Changing a nanobody against bacterial calpastatin

The surface this nanobody covers on bacterial calpastatin is built from helices and loops. The helices offer leucine, tryptophan and proline side chains flanked by acidic ones, and an acidic loop runs alongside.

The target sequence is: MSYDLERFVTAQNSQQTYEHALAELRAGRKTSHWMWFVFPQLAGLGRSAMARAYAISNLHEAQAYLEHPVLGPRLVTAAESVLTQRAHTAEQILGDIDALKLWSSMTLFAHADAGQTVFRSVLDAFFDGEEDPGTLERL

The starting nanobody is: QLQLVESGGGLVQAGGSMRLSCAASGSISGKYMGWHRQAPGKQRELVAAIFRSLTQYDDSVKGRFTISRDNTKNTVYLQMNSLKVEDTAVYYCARAFSRGGRLDYYWGQGTQVTVSS

Predicted complex (target, then binder):
């Protein structure tokens, strides 16, 4: 099965979106629109055209995403940037809707690579170690 | 073992309001709690969920239903306004959680809500 992972690279590279996302995360406040590209979630959770276009189709695509030489390291770095903001809630950093997207994304990628602990660390620090049931029911 | 007991259901006229309560036998603080419903001949479906301050709603009830909780009383509420005949169902309180990497639930026994025209 072939995945179009390059759609994420294109979106993240456009207008320096990835660099802006990291800066906003490290400042503790998201101010621009990048959530779908930087913290992707499993298909079936979002309903907008953007949510569907940048949905991860299944666990195998999530694994391929983490193995991608650009996307994998970028996701780890983005998750690490969230962890620098433990003094804030996810809702304070991202707002309510995007905090739920972060929860879903970190649940997905924690299942995609158990050996990478950063995703679990975000769940522990920001979500009481709870996993997103919406993601779990679709895996 | 967490036990969940729903109350507050009954008969209500369309356009009316009703509040359901779900009493938990233990702490629900920081836990994912939801209200599901099952109409006759249909599958059980999520209506509303709450996780800390974050809430989610099915599109069919958004703007009419509000989920909330009182952690000191270990109680989850569903405020249902502008009720429609289509809202007629058994309503179940649930605690959804991960067990061994898979989704599991503690369920209440359910409370009947009947909306008459």
């Amino acid at each position: 099965m072939s995945y179009d992972l390059e759609r994420f690279v294109t979106a993240q590279n456009s207008q320096q979106t990835y660099e802006h996302a990291l800066a906003e995360l490290r400042a503790g406040r998201k101010t621009s629109h990048w959530m779908w590209f930087v913290f992707p979630q499993l298909a079936g959770l979002g309903r907008s055209a953007m949510a569907r276009a940048y949905a991860i189709s299944n666990l195998h695509e999530a694994q391929a995403y983490l193995e991608h030489p650009v996307l994998g390291p970028r996701l780890v770095t983005a998750a690490e940037s969230v962890l620098t903001q433990r003094a804030h809630t996810a809702e304070q950093i991202l707002g309510d809707i995007d905090a739920l997207k972060l929860w879903s994304s970190m649940t997905l990628f924690a299942h995609a690579d158990a050996g990478q602990t950063v995703f679990r660390s975000v769940l522990d620090a920001f979500f009481d170690g709870e996993e997103d049931p919406g993601t779990l029911e679709r895996l | 073992q967490l036990q969940l007991v729903e109350s507050g259901g009954g008969l209500v006229q369309a356009g009316g309001s009703m509040r359901l309560s779900c009493a938990a036998s233990g702490s629900i603080s920081g836990k994912y709690m939801g209200w599901h419903r099952q109409a006759p001949g249909k599958q059980r479906e999520l209506v509303a969920a709450i996780f800390r301050s974050l809430t989610q709603y099915d599109d069919s009830v958004k703007g009419r239903f509000t989920i909330s909780r009182d952690n000191t009383k270990n109680t989850v509420y569903l405020q249902m306004n502008s009720l429609k005949v289509e809202d007629t169902a058994v309503y179940y309180c649930a605690r959804a959680f991960s067990r061994g990497g898979r989704l599991d639930y503690y369920w209440g026994q359910g409370t009947q809500v009947t909306v008459s025209s």

Numbering runs sequentially along each chain, not by an antibody scheme. All structures and outcomes here are computed predictions, with no experiment behind them.

At the start, the binder's CDR2 sets Phe51 and Leu54 against target Trp103 and Leu100, while its Arg52 pairs with target Glu91 and Asp128. CDR3 lies along the target from Glu130 to Glu137. Each variant is compared with the parent sequence, the best design so far, which is replaced only when a variant beats it.

We begin by changing binder arginine 95 to tyrosine and leucine 103 to methionine, and computed binding goes down sharply. In the parent, the arginine forms a salt bridge with target Glu130, and the leucine rests against target Pro133, Leu136 and Glu137. The variant cannot be placed reliably, and we cannot tell which change is responsible.

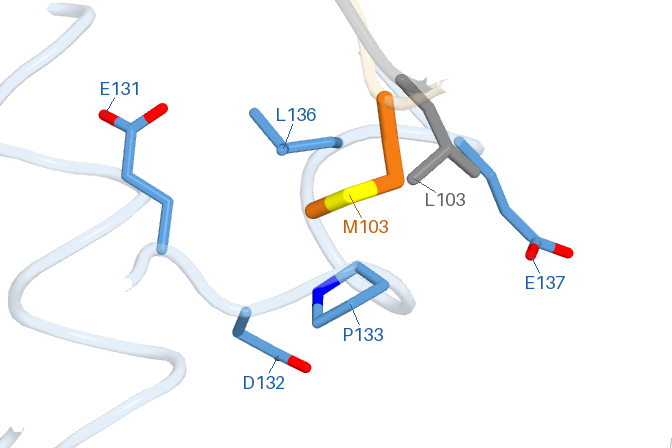
Leucine 103 to methionine, overlaid on the parent's pose near target Pro133, Leu136 and Glu137, with the old side chain gray, the new one orange and target residues blue. These views use one predicted model apiece and draw its polar contacts as dashes; the text counts only contacts that most of the models share.

Changing arginine 52 to phenylalanine and threonine 55 to histidine is predicted to diminish binding greatly. The threonine only grazes target Leu100, but the arginine supplies its salt bridges and a hydrogen bond to the backbone of target Phe126. Phenylalanine can do neither, a plausible cause, though no dependable pose emerges.

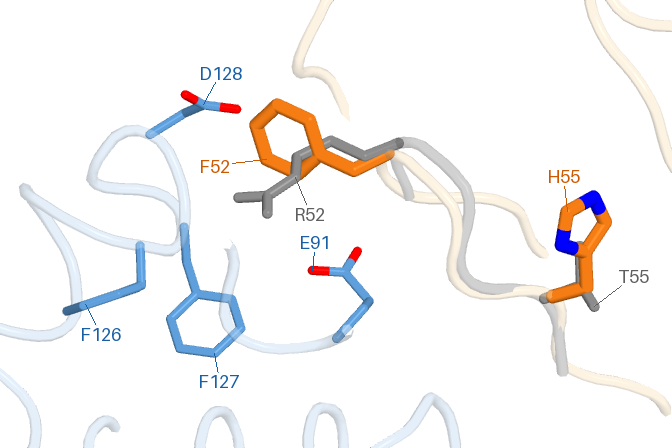
Arginine 52 to phenylalanine and threonine 55 to histidine, overlaid on the parent's pose near target Glu91, Phe126 and Asp128.

Glutamine 56 to tyrosine comes out behind in the prediction. Glutamine lies against target Leu100, whereas tyrosine finds no lasting contact. Perhaps the rigid ring cannot settle where a flexible chain can.

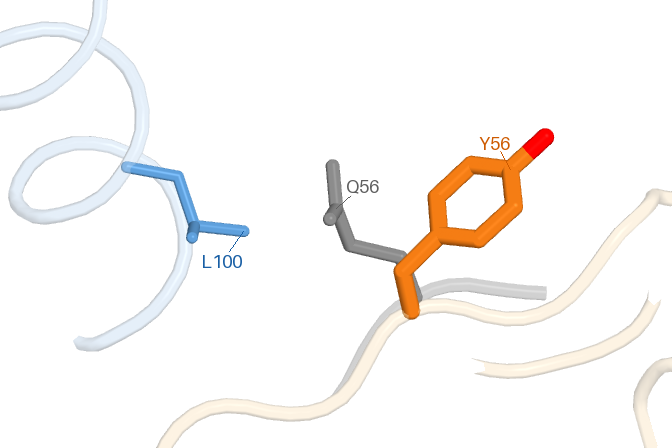
Glutamine 56 to tyrosine, with target Leu100.

Arginine 95 to lysine is predicted to be very harmful. The charge is kept, yet the salt bridge to target Glu130 disappears, and binder Ser98 stops packing against target Glu131. Arginine's longer reach and forked tip may help position this part of CDR3.

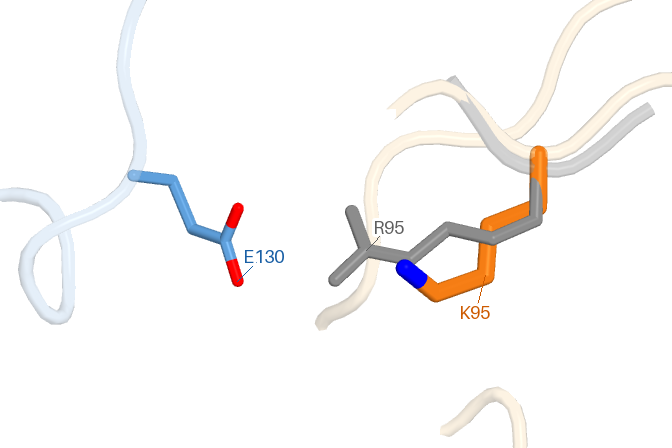
Arginine 95 to lysine, with target Glu130.

Changing glutamine 56 to methionine and glycine 100 to arginine is predicted to boost binding, and both enter the parent sequence. Methionine keeps the contact with target Leu100, the arginine has no consistent partner, and binder Ser53 loses its hydrogen bond to target Glu91. A nonpolar chain may suit that leucine better than an amide, but the two changes are not separated here.

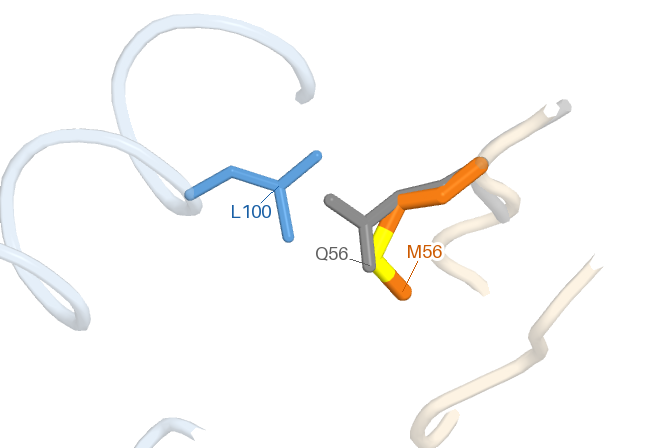
Glutamine 56 to methionine, with target Leu100.

With alanine 96 to glycine and phenylalanine 97 to asparagine, computed binding goes down. Glycine lacks the methyl group that meets target Pro133, while position 97 only brushes target Glu130 either way. Hydrogen bonds rearrange and binder Arg95 loses its salt bridge, possibly reflecting a looser loop.

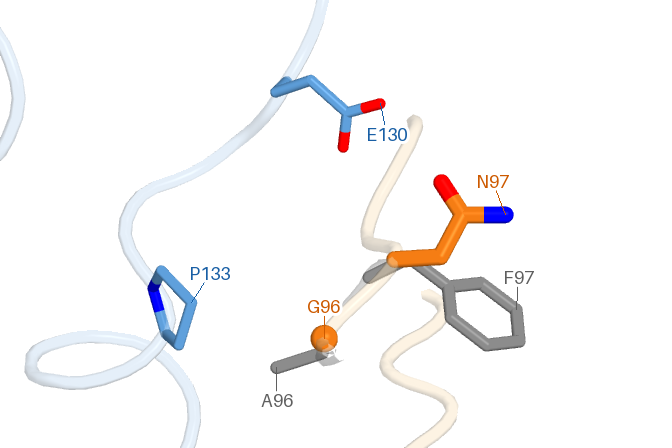
Alanine 96 to glycine and phenylalanine 97 to asparagine, with target Glu130 and Pro133.

The pairing of methionine 56 to glutamate and serine 98 to alanine is predicted to be deleterious. Glutamate scarcely reaches target Leu100, an unlikely partner for a charge. The alanine makes a backbone hydrogen bond with target Glu131, and its neighbours gain hydrogen bonds too, apparently without making up the loss.

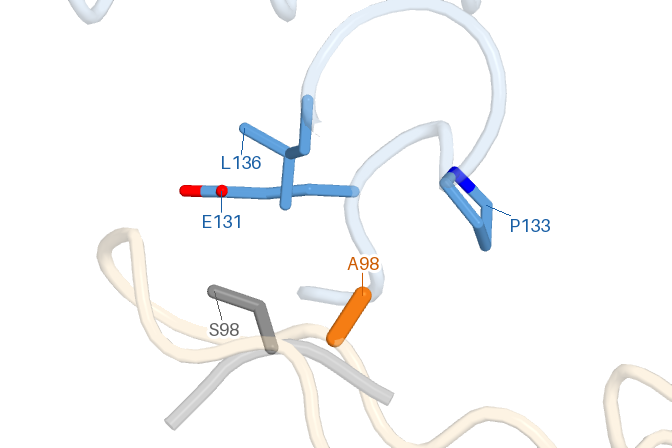
Serine 98 to alanine, with target Glu131, Pro133 and Leu136.

Serine 98 to alanine alone comes out ahead in the prediction and is carried forward. Serine's hydrogen bond to target Glu131 gives way to one between the two backbones, with added packing against target Pro133. Binder Arg99 now engages target Asp128, Gly129 and Glu130, although binder Arg95 loses its salt bridge. The loop seems to seat more closely, and the comparison points to glutamate 56 as the previous variant's liability.

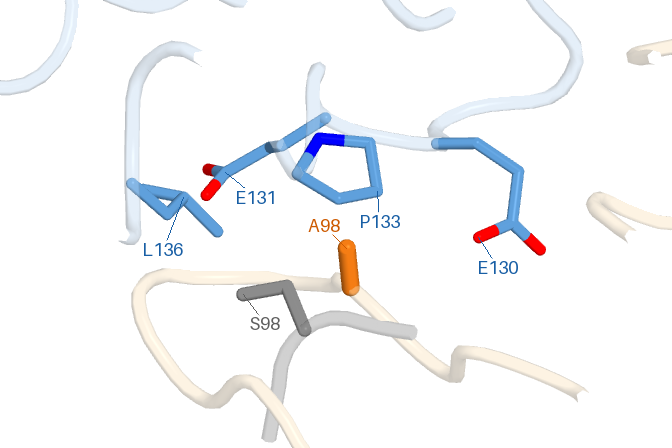
Serine 98 to alanine, with target Glu130, Glu131 and Pro133.

When we change arginine 100 to glycine and tyrosine 105 to tryptophan, computed binding goes up, and the parent sequence takes both. The arginine has by now come to lie against target Arg120, and glycine removes that meeting of like charges while keeping a backbone hydrogen bond to target Glu131. Tryptophan trades tyrosine's hydrogen bond and packing with target Glu137 for contact with target Pro133. Either change could account for the gain.

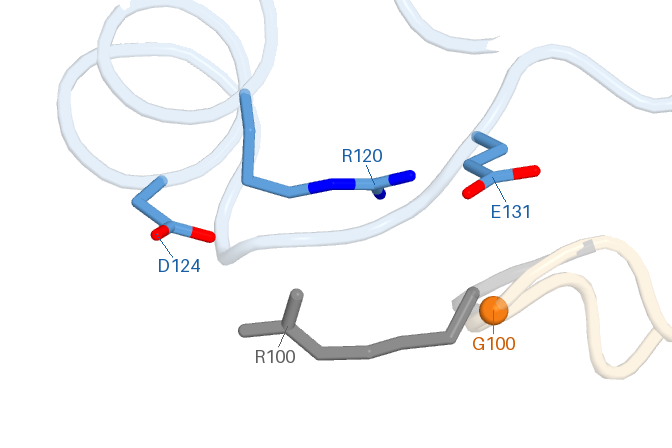
Arginine 100 to glycine, with target Arg120, Asp124 and Glu131.

Alanine 96 to serine with leucine 103 to tryptophan is predicted to be strongly deleterious. Both original side chains touch target Pro133, so added polarity or bulk may spoil a close nonpolar fit. The modelled pose is too uncertain to say more.

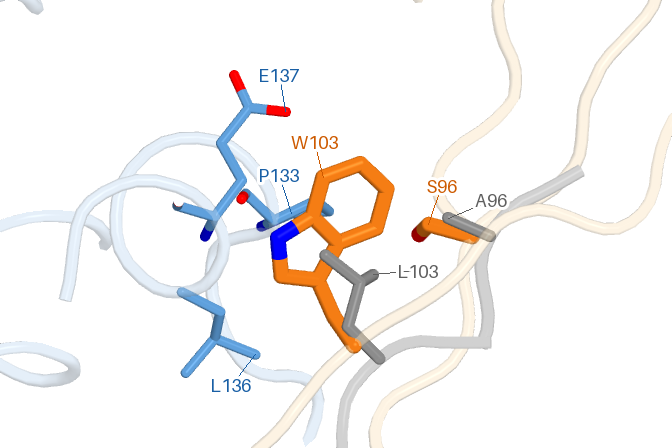
Alanine 96 to serine and leucine 103 to tryptophan, with target Pro133, Leu136 and Glu137.

Phenylalanine 51 to tyrosine is predicted to diminish binding. The ring stays on target Trp103, but packing against target Phe127 and Glu130 turns into hydrogen bonding, and binder Leu54 loses target Ala99. The new bonds may not repay the cost of taking a hydroxyl out of water.

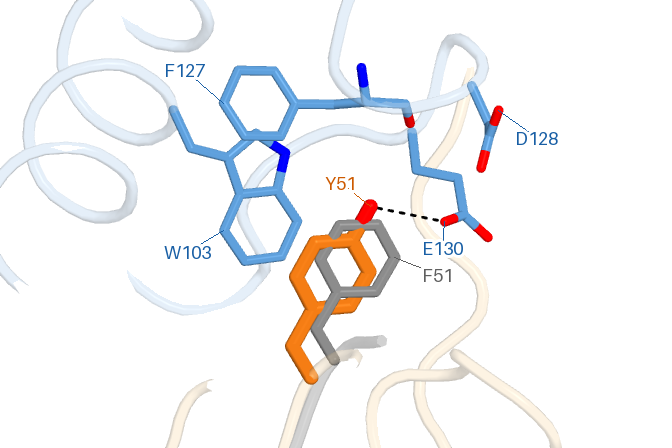
Phenylalanine 51 to tyrosine, with target Trp103, Phe127 and Glu130.

A variant combining threonine 55 to phenylalanine and alanine 98 to tryptophan comes out far behind in the prediction. Position 55 still only skims target Leu100. The tryptophan reaches target Leu136 but gives up the backbone bond to target Glu131, and binder Arg99 loses contacts along the acidic loop, suggesting that bulk pries CDR3 away.

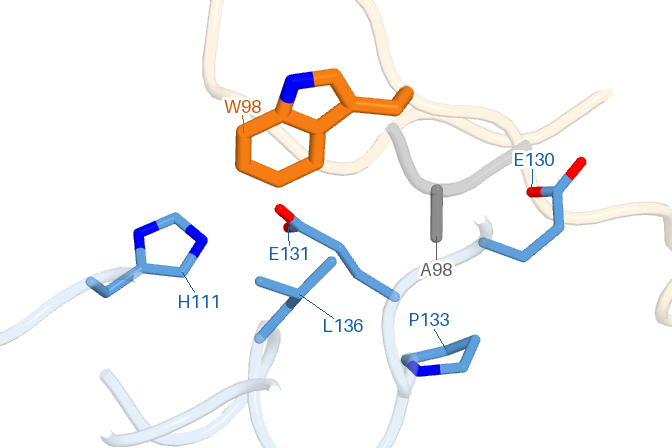
Alanine 98 to tryptophan, with target Glu131, Pro133 and Leu136.

With phenylalanine 51 to tryptophan and leucine 103 to tryptophan, computed binding goes down steeply. The larger ring at 51 spreads onto target Ala99 and Leu100, while binder Leu54 loses target Glu91 and Ala99. At binder position 103, only the contact with target Leu136 survives. Either ring may be too large for its place.

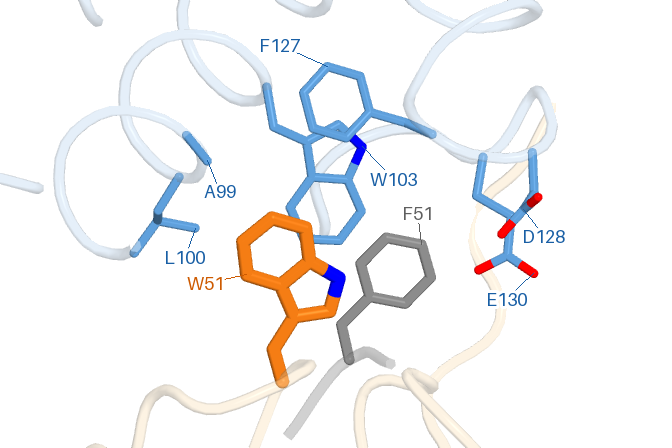
Phenylalanine 51 to tryptophan, with target Ala99, Leu100, Trp103 and Phe127.

Changing phenylalanine 51 to valine and alanine 98 to asparagine is predicted to be severely harmful. There is no trustworthy pose to inspect. Valine may be too short to cover target Trp103 and Phe127, and asparagine may crowd the approach to target Glu131.

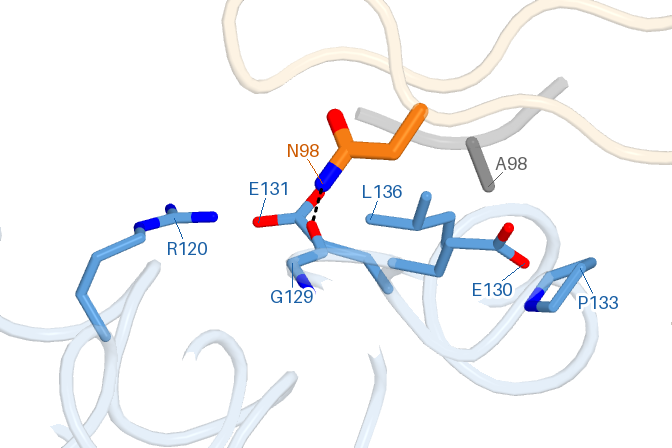
Alanine 98 to asparagine, with target Glu130, Glu131 and Pro133.

Serine 53 to arginine comes out behind in the prediction. In the current parent, the serine again hydrogen bonds to target Glu91. Despite the acidic surroundings, arginine finds no stable partner, and binder Arg52 loses its salt bridge to that same glutamate.

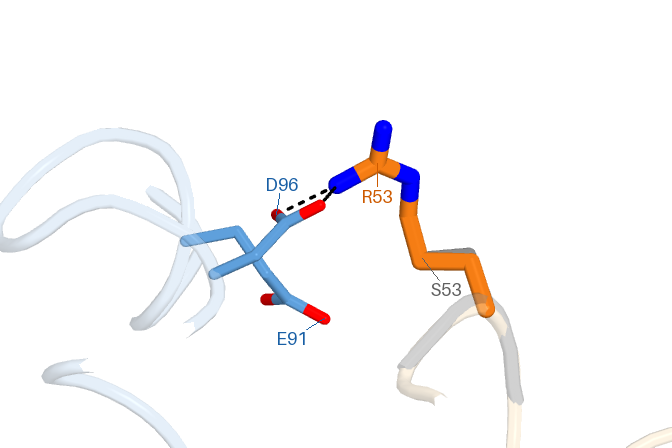
Serine 53 to arginine, with target Glu91 and Asp96.

Leucine 54 to asparagine with glycine 101 to serine is predicted to diminish binding drastically. The leucine nestles among target Glu91, Asp96, Ala99 and Leu100, and the glycine's backbone bonds to target Glu131. Lost nonpolar packing or a less pliable loop could be responsible, but the variant has no reliable placement to show which.

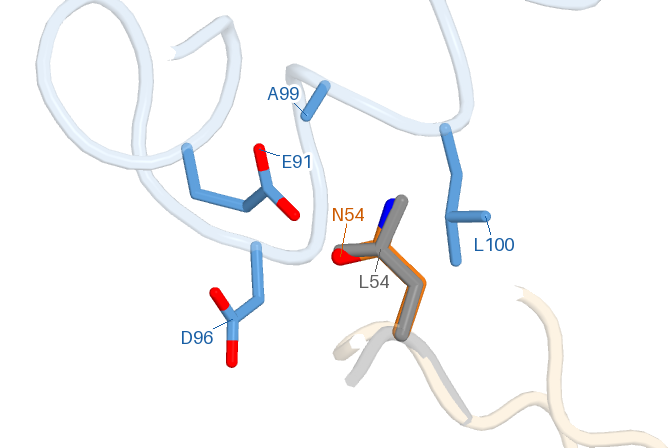
Leucine 54 to asparagine, overlaid on the parent's pose near target Glu91, Asp96, Ala99 and Leu100.

The best design overall carries glutamine 56 to methionine, serine 98 to alanine and tyrosine 105 to tryptophan, with position 100 back at glycine. It comes out far ahead of the start in the prediction, and its interface is modelled with confidence.

Its sequence is: QLQLVESGGGLVQAGGSMRLSCAASGSISGKYMGWHRQAPGKQRELVAAIFRSLTMYDDSVKGRFTISRDNTKNTVYLQMNSLKVEDTAVYYCARAFARGGRLDWYWGQGTQVTVSS

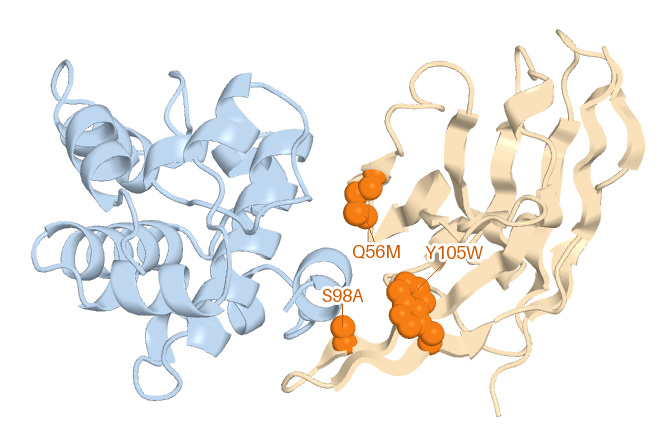
The whole final complex, with the target pale blue, the binder pale orange and side chains that differ from the start as orange spheres.

So what does this target want? In CDR2, the predictions favor phenylalanine at 51 against target Trp103 and Phe127, arginine at 52 between target Glu91 and Asp128, and a small serine at 53. Nonpolar leucine at 54 and methionine at 56 cover target Leu100, while the binder's framework Asp59 pairs with target Arg47.

In CDR3, they favor small residues, with Ala98, Gly100 and Gly101 bringing the binder's backbone up to target Glu131 and its Arg99 pairing with target Glu130. Binder Ala96, Leu103 and Trp105 gather around target Pro133. Arginine is favored over lysine at 95, even though its original salt bridge does not persist.

The predictions disfavor tyrosine or glutamate at binder position 56, tyrosine at 51 and arginine at 53. On the less certain evidence of paired changes, they also argue against bulk at binder positions 98 and 103, and against a positive charge beside target Arg120.